The target is the ABC transporter Uup C-terminal domain-containing protein from an Anaerolineae bacterium.

Target sequence: MSDDLTQAQLYQKLVLAYEELDKKIDALMESVGGHTENMSPRDVQLYRQLAGERDELYNQIKEIEAGWLNDEQ

Starting minibinder: HLSPAERARKARMLTPLTRDVNFFKHQTAVMQHLIEKVARRDGADQDVIRKMEDIKAVFEAVARGYEREIREVEAL

Structure prediction before any mutation:
């Protein structure tokens, strides 16, 4: 069916990478005092890059979880 | 004792830490569910199960670290 260990190892990698990106976004927002109107054009570009990467990781995490739930049915 | 402003400040510090604890507890529960599913299969590979338990333990340890940070914030 699927290689459960390989998928579990990928899941771990994605979850930890997601957390790392979320921490970078938190640090960026802290650096501007939590107010997006204080963001420079460079800050906005960096935020969009980090958020896009985080969202992609989230989608992959949920795809793996959904595959596991479908396997139960 | 804490003033209302100090309580609000602590709550703002605790919000991202609580989110992080909940996130890794969710991932721990997902791994536990997967381990139980694999363990129910005939001819379950115990080495695979052990390695999956190691992955779950990483998520548990990360959650424990954030819980420790919460206790540190609450002690301020």
């Amino acid at each position: 069916m699927s290689d459960d260990l390989t998928q579990a190892q990928l899941y771990q990698k994605l979850v930890l990478a997601y957390e790392e990106l979320d921490k970078k976004i938190d640090a960026l927002m802290e650096s501007v005092g939590g107010h997006t109107e204080n963001m420079s054009p460079r800050d906005v570009q960096l935020y969009r890059q980090l958020a896009g990467e985080r969202d992609e990781l989230y989608n992959q995490i949920k795809e793996i979880e959904a595959g596991w739930l479908n396997d139960e049915q | 004792h804490l003033s209302p402003a100090e309580r609000a400040r602590k709550a703002r510090m605790l919000t991202p830490l609580t989110r992080d604890v909940n996130f890794f507890k969710h991932q721990t529960a997902v791994m536990q569910h997967l381990i139980e599913k694999v363990a129910r299969r005939d001819g379950a590979d115990q080495d695979v199960i052990r390695k999956m338990e190691d992955i779950k333990a990483v998520f548990e340890a990360v959650a424990r670290g954030y819980e420790r940070e919460i206790r540190e914030v609450e002690a301020l």

Every structure and every effect on binding here is inferred from computer predictions rather than measured.

## Mutant 1: M52H

Let's begin with M52H, in the binder's second helix, which seems to do nothing for predicted binding. The methionine rests against the target's D4, L5 and A8, while histidine keeps only L5. Elsewhere, binder M31 and V38 lose their contacts with target A8 and D4, and binder H33 picks up target L69. The interface appears to absorb this reshuffling, and we stay with the starting design.

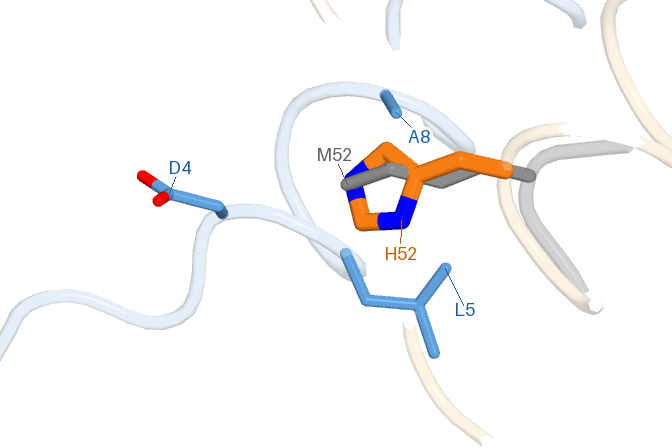
Here is M52H beside target D4, L5 and A8, with the old side chain gray, the new one orange and the target's residues blue. Each close-up shows one of several predicted models, with close polar atoms joined by dashes; a bond that most other predictions lack is treated as absent in the text.

## Mutant 2: F59L

The F59L variant is predicted to bind less tightly than the starting design. From the second helix, the phenylalanine ring lies against target Y11, Q12 and V15, whereas leucine only grazes V15. Binder K37 also stops packing against target D71. Both side chains at 59 are hydrophobic, so the likely problem is size and shape: leucine cannot cover the same surface. We keep F59.

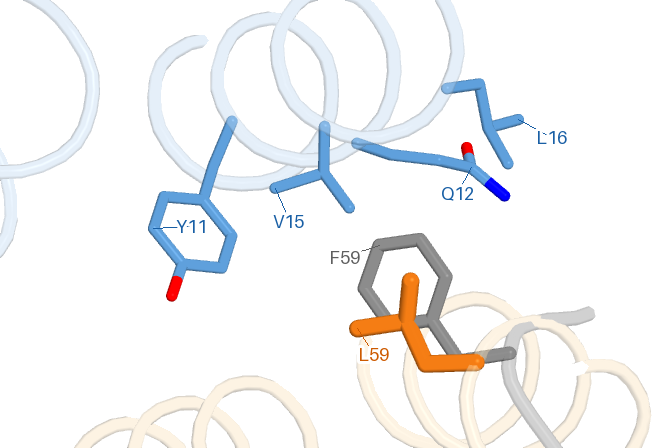
F59L is shown with target Y11, Q12, V15 and L16.

## Mutant 3: R19H

For R19H, in the binder's first helix, the prediction is no change. Neither arginine nor histidine holds a consistent contact with the target in this design, which may be why the swap matters so little. Binder K37 loses its packing against target D71, and we leave R19 in place.

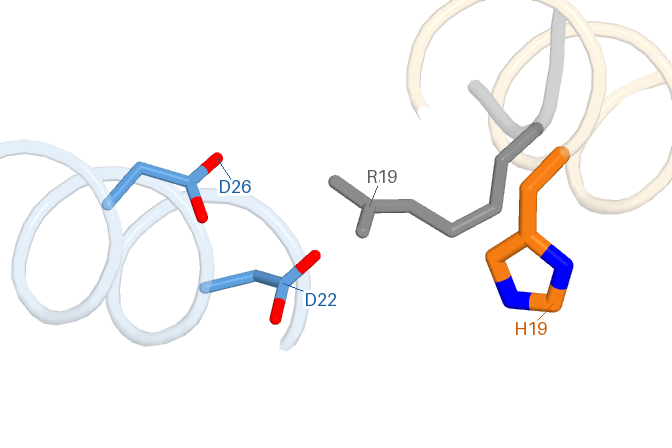
R19H appears alongside target D22 and D26.

## Mutant 4: P16I

The P16I substitution, also in the first helix, seems to help predicted binding. Proline has no lasting contact with the target, but isoleucine leans on target D26. Binder R9 also gains a salt bridge to target E30, while binder K37 gives up its packing against target D71.

Why might this work? Proline lacks the backbone hydrogen that a helix uses for hydrogen bonding, so replacing it may settle this stretch against the target's acidic surface. We carry P16I forward.

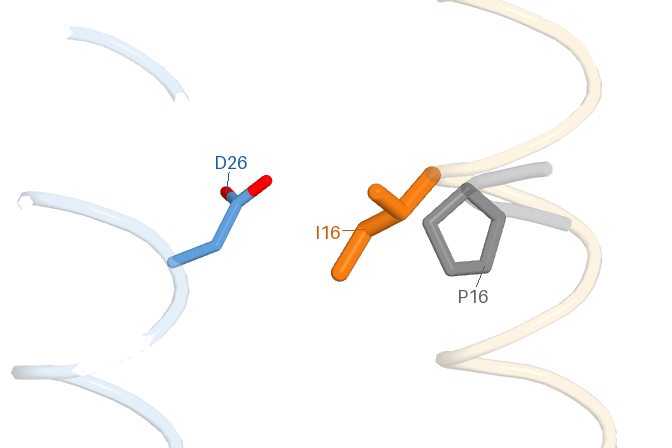
This view shows P16I next to target D26.

## Mutant 5: R41S+V58L

With R41S+V58L, the modelled complex is about as tight as that of the best design so far. Serine in the binder's loop forfeits the arginine's salt bridge to target D4. On the second helix, leucine settles against target Q12, which valine only brushes, and binder K37 regains its packing with target D71. These effects could cancel, or each could be small. Neither substitution is kept.

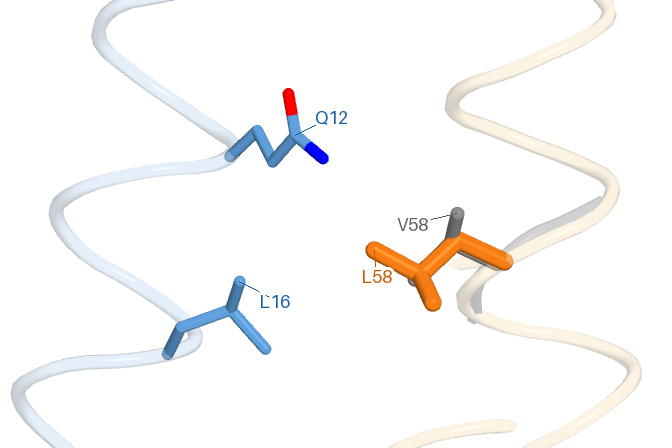
V58L is drawn with target Q12 and L16.

## Mutant 6: M52L

The computed verdict on M52L is a gain. In the current design, methionine touches target D4 and L5, and leucine touches only L5, so the contacts alone don't explain the improvement. Recall that histidine also meets L5 without any benefit. Perhaps a nonpolar side chain that is less flexible than methionine fits better beside the target's leucine. M52L joins P16I.

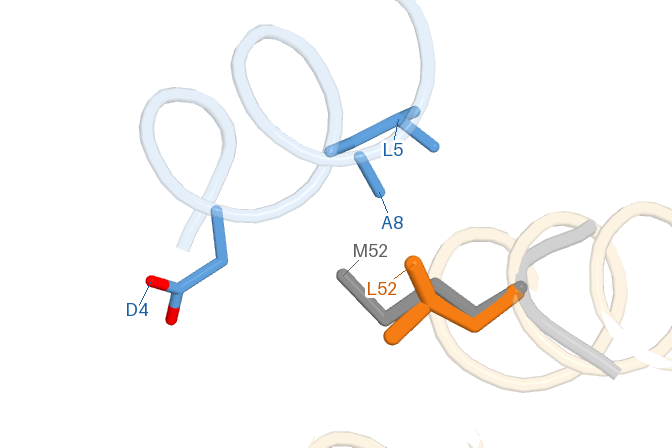
We see M52L among target D4, L5 and A8.

## Mutant 7: Q27A+V62K

The Q27A+V62K pair appears to help in the prediction. On the first helix, alanine stays against target Y11 but loses glutamine's hydrogen bond to it, along with the contact to target V15. On the second, lysine packs against target E19 and forms a salt bridge where valine scarcely reaches. Binder H26 gains packing with target E65, and binder Y66 loses packing with target K23.

The new charge pair is a tempting explanation, but the substitutions arrive together, so we can't credit either alone. Both go forward.

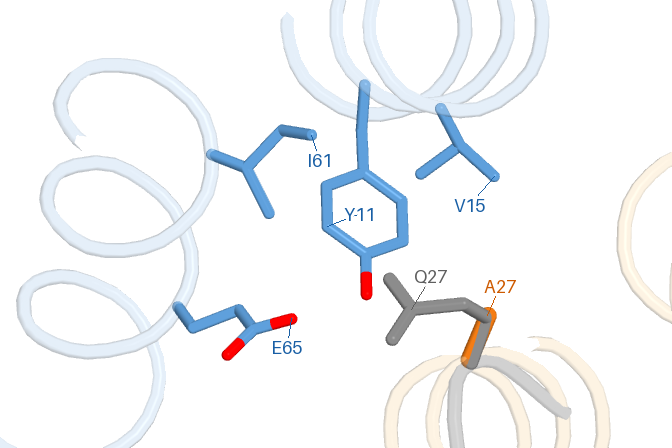
Q27A is pictured with target Y11, V15, I61 and E65.

## Mutant 8: A27L+V30T

The A27L+V30T variant is expected to bind about as tightly as the best design so far. Leucine adds target V15 to the existing Y11 contact, while threonine keeps target E65 and W68 but lets go of Y11. Binder F23 and F24 lose target V15 and L16, respectively. Packing seems merely to be redistributed, and we keep neither substitution.

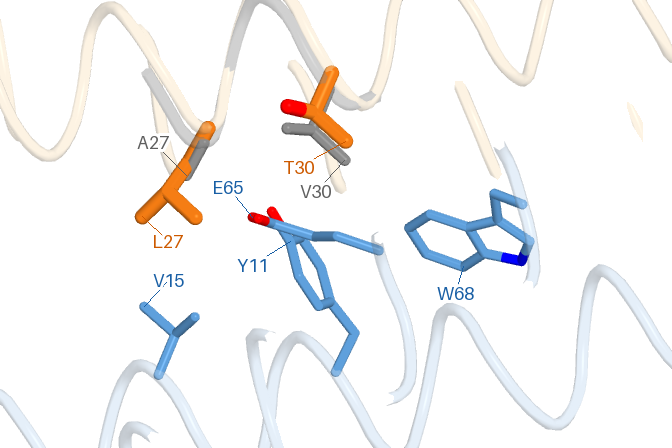
A27L and V30T appear with target Y11, V15, E65 and W68.

## Mutant 9: K37I

For K37I, late in the first helix, the predicted result is no change. Lysine hydrogen-bonds to the target's backbone at W68 and D71. The isoleucine side chain cannot do that, and only skims target W68 and E72. Those bonds may therefore add little, perhaps because water competes for them. K37 stays.

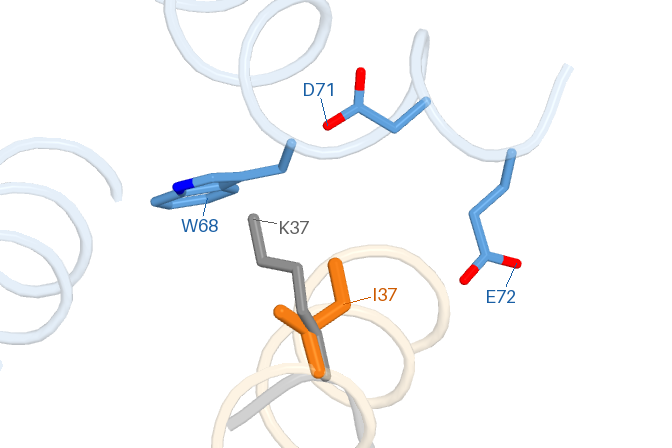
K37I is shown near target W68, D71 and E72.

## Mutant 10: A5E+V58F

The A5E+V58F pair seems to leave modelled binding where it is. Binder position 5 has no regular partner either way. Phenylalanine at 58 extends to target Q12 and L16, and binder M31 gains target A8, but binder F24 loses target L16 and binder K62 loses packing with target E19. The new ring may simply take over a neighbor's surface. We pass on both.

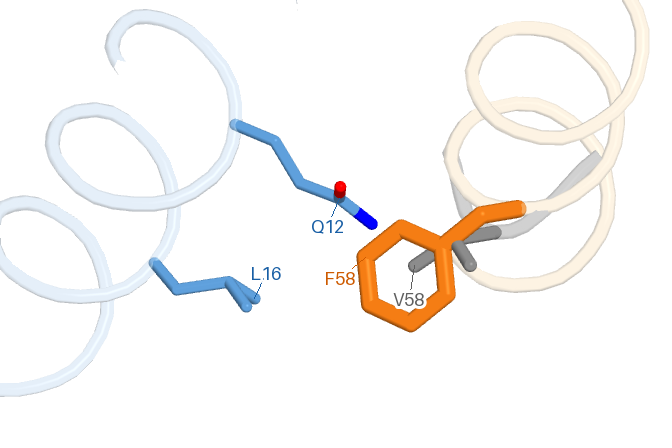
Here V58F is seen with target Q12 and L16.

## Mutant 11: F23Y+L34Q

The F23Y+L34Q variant is predicted to hold the target about as tightly as the best design so far. Tyrosine preserves the ring's contacts with target V15 and Y18 and adds a hydrogen bond to the V15 backbone. Farther along the first helix, glutamine retains target W68 but loses target D4. An extra hydrogen bond brings no net benefit in this pairing, and neither substitution is adopted.

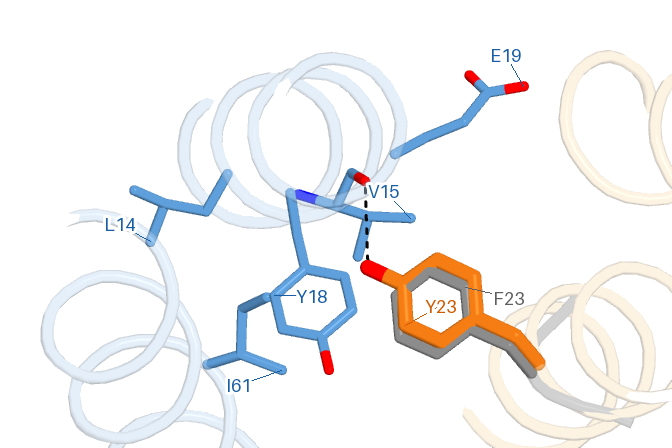
F23Y is displayed with target residues including V15, Y18 and E19.

## Mutant 12: I16K

The computed call on I16K is no change. Lysine lies against target D26 as isoleucine does, although binder R19 loses the salt bridges it now makes to target D22 and D26. Because such different side chains perform alike, the earlier gain probably reflects removing proline or reaching D26, more than a need for isoleucine itself. We retain I16.

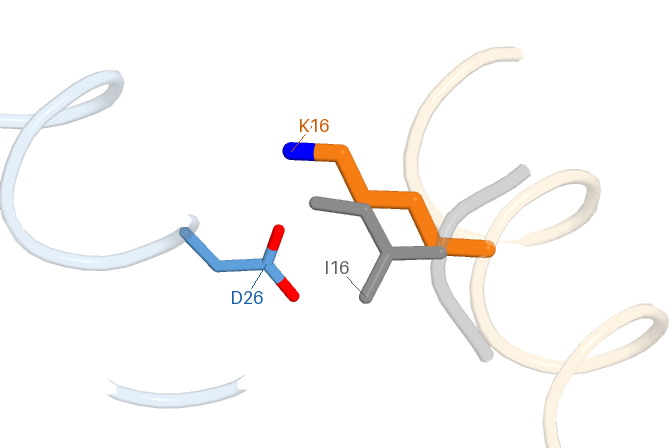
I16K is drawn beside target D26.

## Mutant 13: F23L

The F23L substitution appears to make no difference to predicted binding. Leucine maintains the contacts with target V15 and Y18 and adds target E19, while binder M31 gains target A8. Compare that with binder position 59: here leucine still reaches the ring's partners, which may be why it is tolerated. F23 remains.

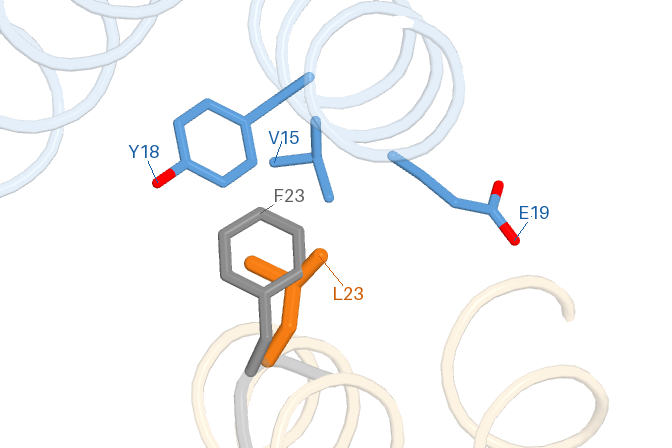
This close-up shows F23L with target V15, Y18 and E19.

## Mutant 14: R19K

With R19K, the complex is modelled to be about as tight as with the best design so far. Both side chains form salt bridges to target D22 and D26. Lysine loses the packing against D22, but also avoids arginine's close approach to the positively charged target R54. Either positive residue seems to serve, and we keep R19.

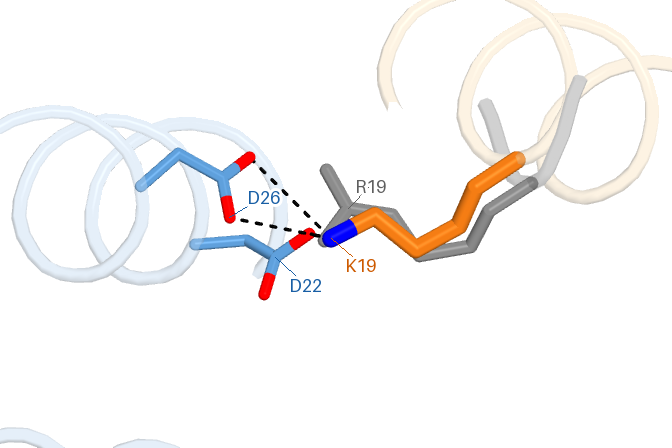
R19K is pictured beside target D22 and D26.

## Mutant 15: A27L+L34F

For A27L+L34F, the prediction comes out level. Leucine again reaches target V15, and again binder F23 and F24 lose target V15 and L16, which suggests crowding. Phenylalanine at 34 meets the same target residues as before, D4 and W68. Binder R9 and M31 gain packing with target E30 and W68, respectively, while binder V30 loses target Y11. We leave both substitutions behind.

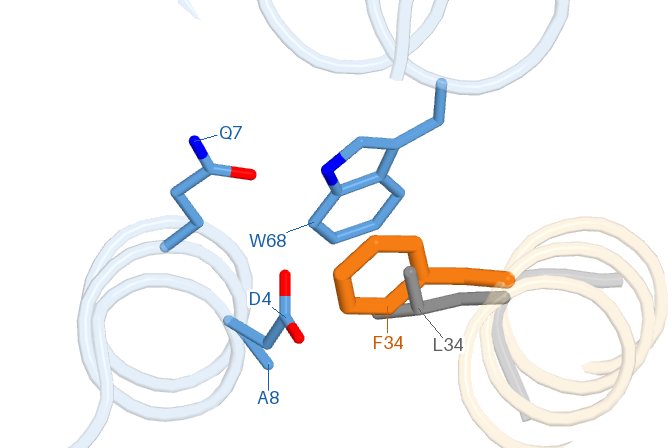
L34F appears among target D4, Q7, A8 and W68.

## Mutant 16: R41Y

In the binder's loop, R41Y seems to have no effect on computed binding. Tyrosine replaces the salt bridge to target D4 with a hydrogen bond. Together with the earlier mutant carrying serine here, this suggests that the charge is dispensable. With nothing gained, R41 stays.

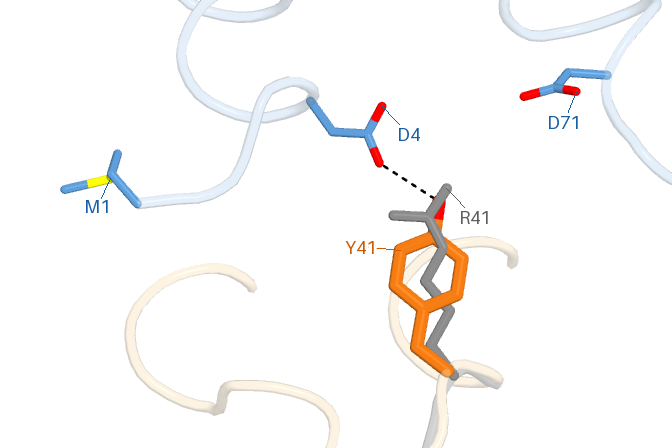
R41Y is shown with target M1, D4 and D71.

## Mutant 17: R12Y

The R12Y variant is expected to bind about as well as the best design so far. Early in the first helix, arginine forms a salt bridge with target E30, whereas tyrosine makes only glancing contact with target D26, M29 and E30. Binder R9 also pairs with E30, which may soften the loss. We hold on to R12.

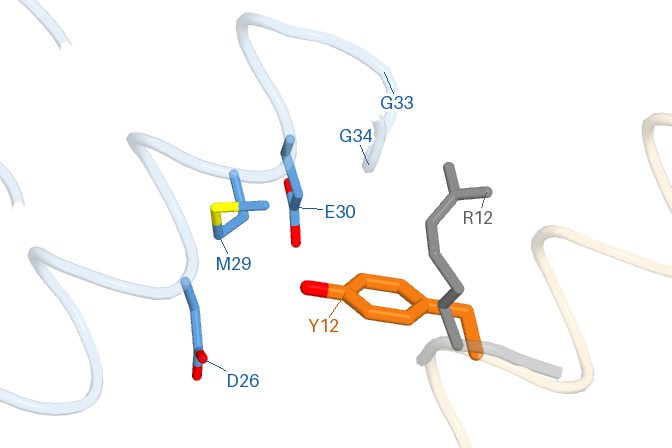
Here is R12Y with target residues including D26, M29 and E30.

## Mutant 18: K51W

The modelled outcome for K51W is no change. From the second helix, lysine and tryptophan both rest on target L5, and the mutant adds a contact between binder K37 and target Q73. Lysine's hydrocarbon stem may already supply what L5 needs, so K51 remains.

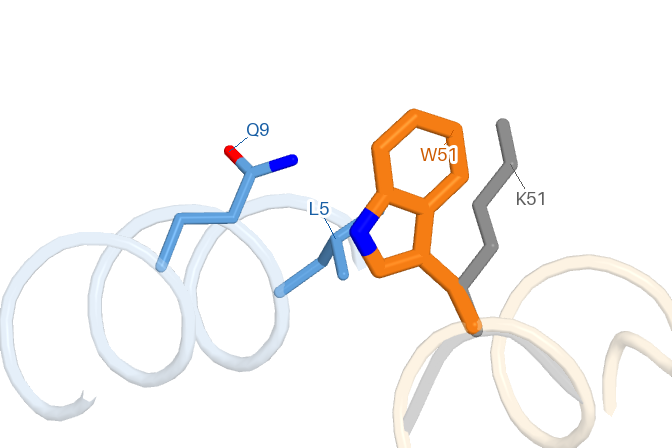
K51W is seen alongside target L5 and Q9.

## Mutant 19: V58I

The V58I substitution seems to do nothing for predicted affinity. Isoleucine, like valine, hardly reaches target Q12. The mutants carrying leucine or phenylalanine here also come out level, so this position probably lies at the edge of the interface. We keep V58.

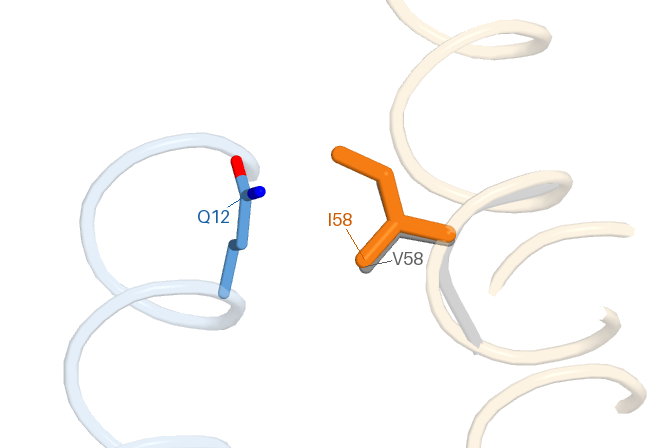
V58I is drawn next to target Q12.

## What this target wants from a binder

The best design overall carries P16I+Q27A+M52L+V62K. It is predicted to bind far better than the starting design, and its interface is modelled with confidence.

Final sequence: HLSPAERARKARMLTILTRDVNFFKHATAVMQHLIEKVARRDGADQDVIRKLEDIKAVFEAKARGYEREIREVEAL

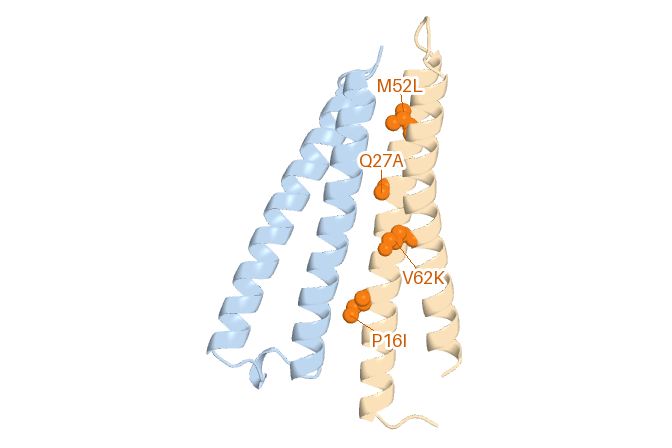
The whole final complex shows the target in pale blue and the binder in pale orange, with side chains that differ from the start as orange spheres.

So what do the predictions favor? At the center, they favor a hydrophobic face, with binder F23, F24, A27, V30, M31 and F59 covering the target's surface around Y11, V15 and Y18. Position 59 prefers the aromatic ring to leucine, while 23 accepts either. Toward one end, leucine at binder position 52 joins V48 and K51 around target L5, with binder I55 against target A8 and binder L34 against target W68.

Along the target's acidic stretch, the favored design offers positive side chains: binder K62 for target E19, binder R19 for target D22 and D26, and binder R9 and R12 for target E30. Remember that the gain with K62 is seen only together with A27, and that the salt bridge from R12 appears expendable. Binder position 16 does well with isoleucine or lysine, both of which fit a helix and reach target D26.

The predictions argue against proline at 16 and against shrinking F59 to leucine. They also offer no reward for the extra bulk tried at binder positions 27, 34, 51 and 58, where larger side chains mostly repeat existing contacts or take them from a neighbor.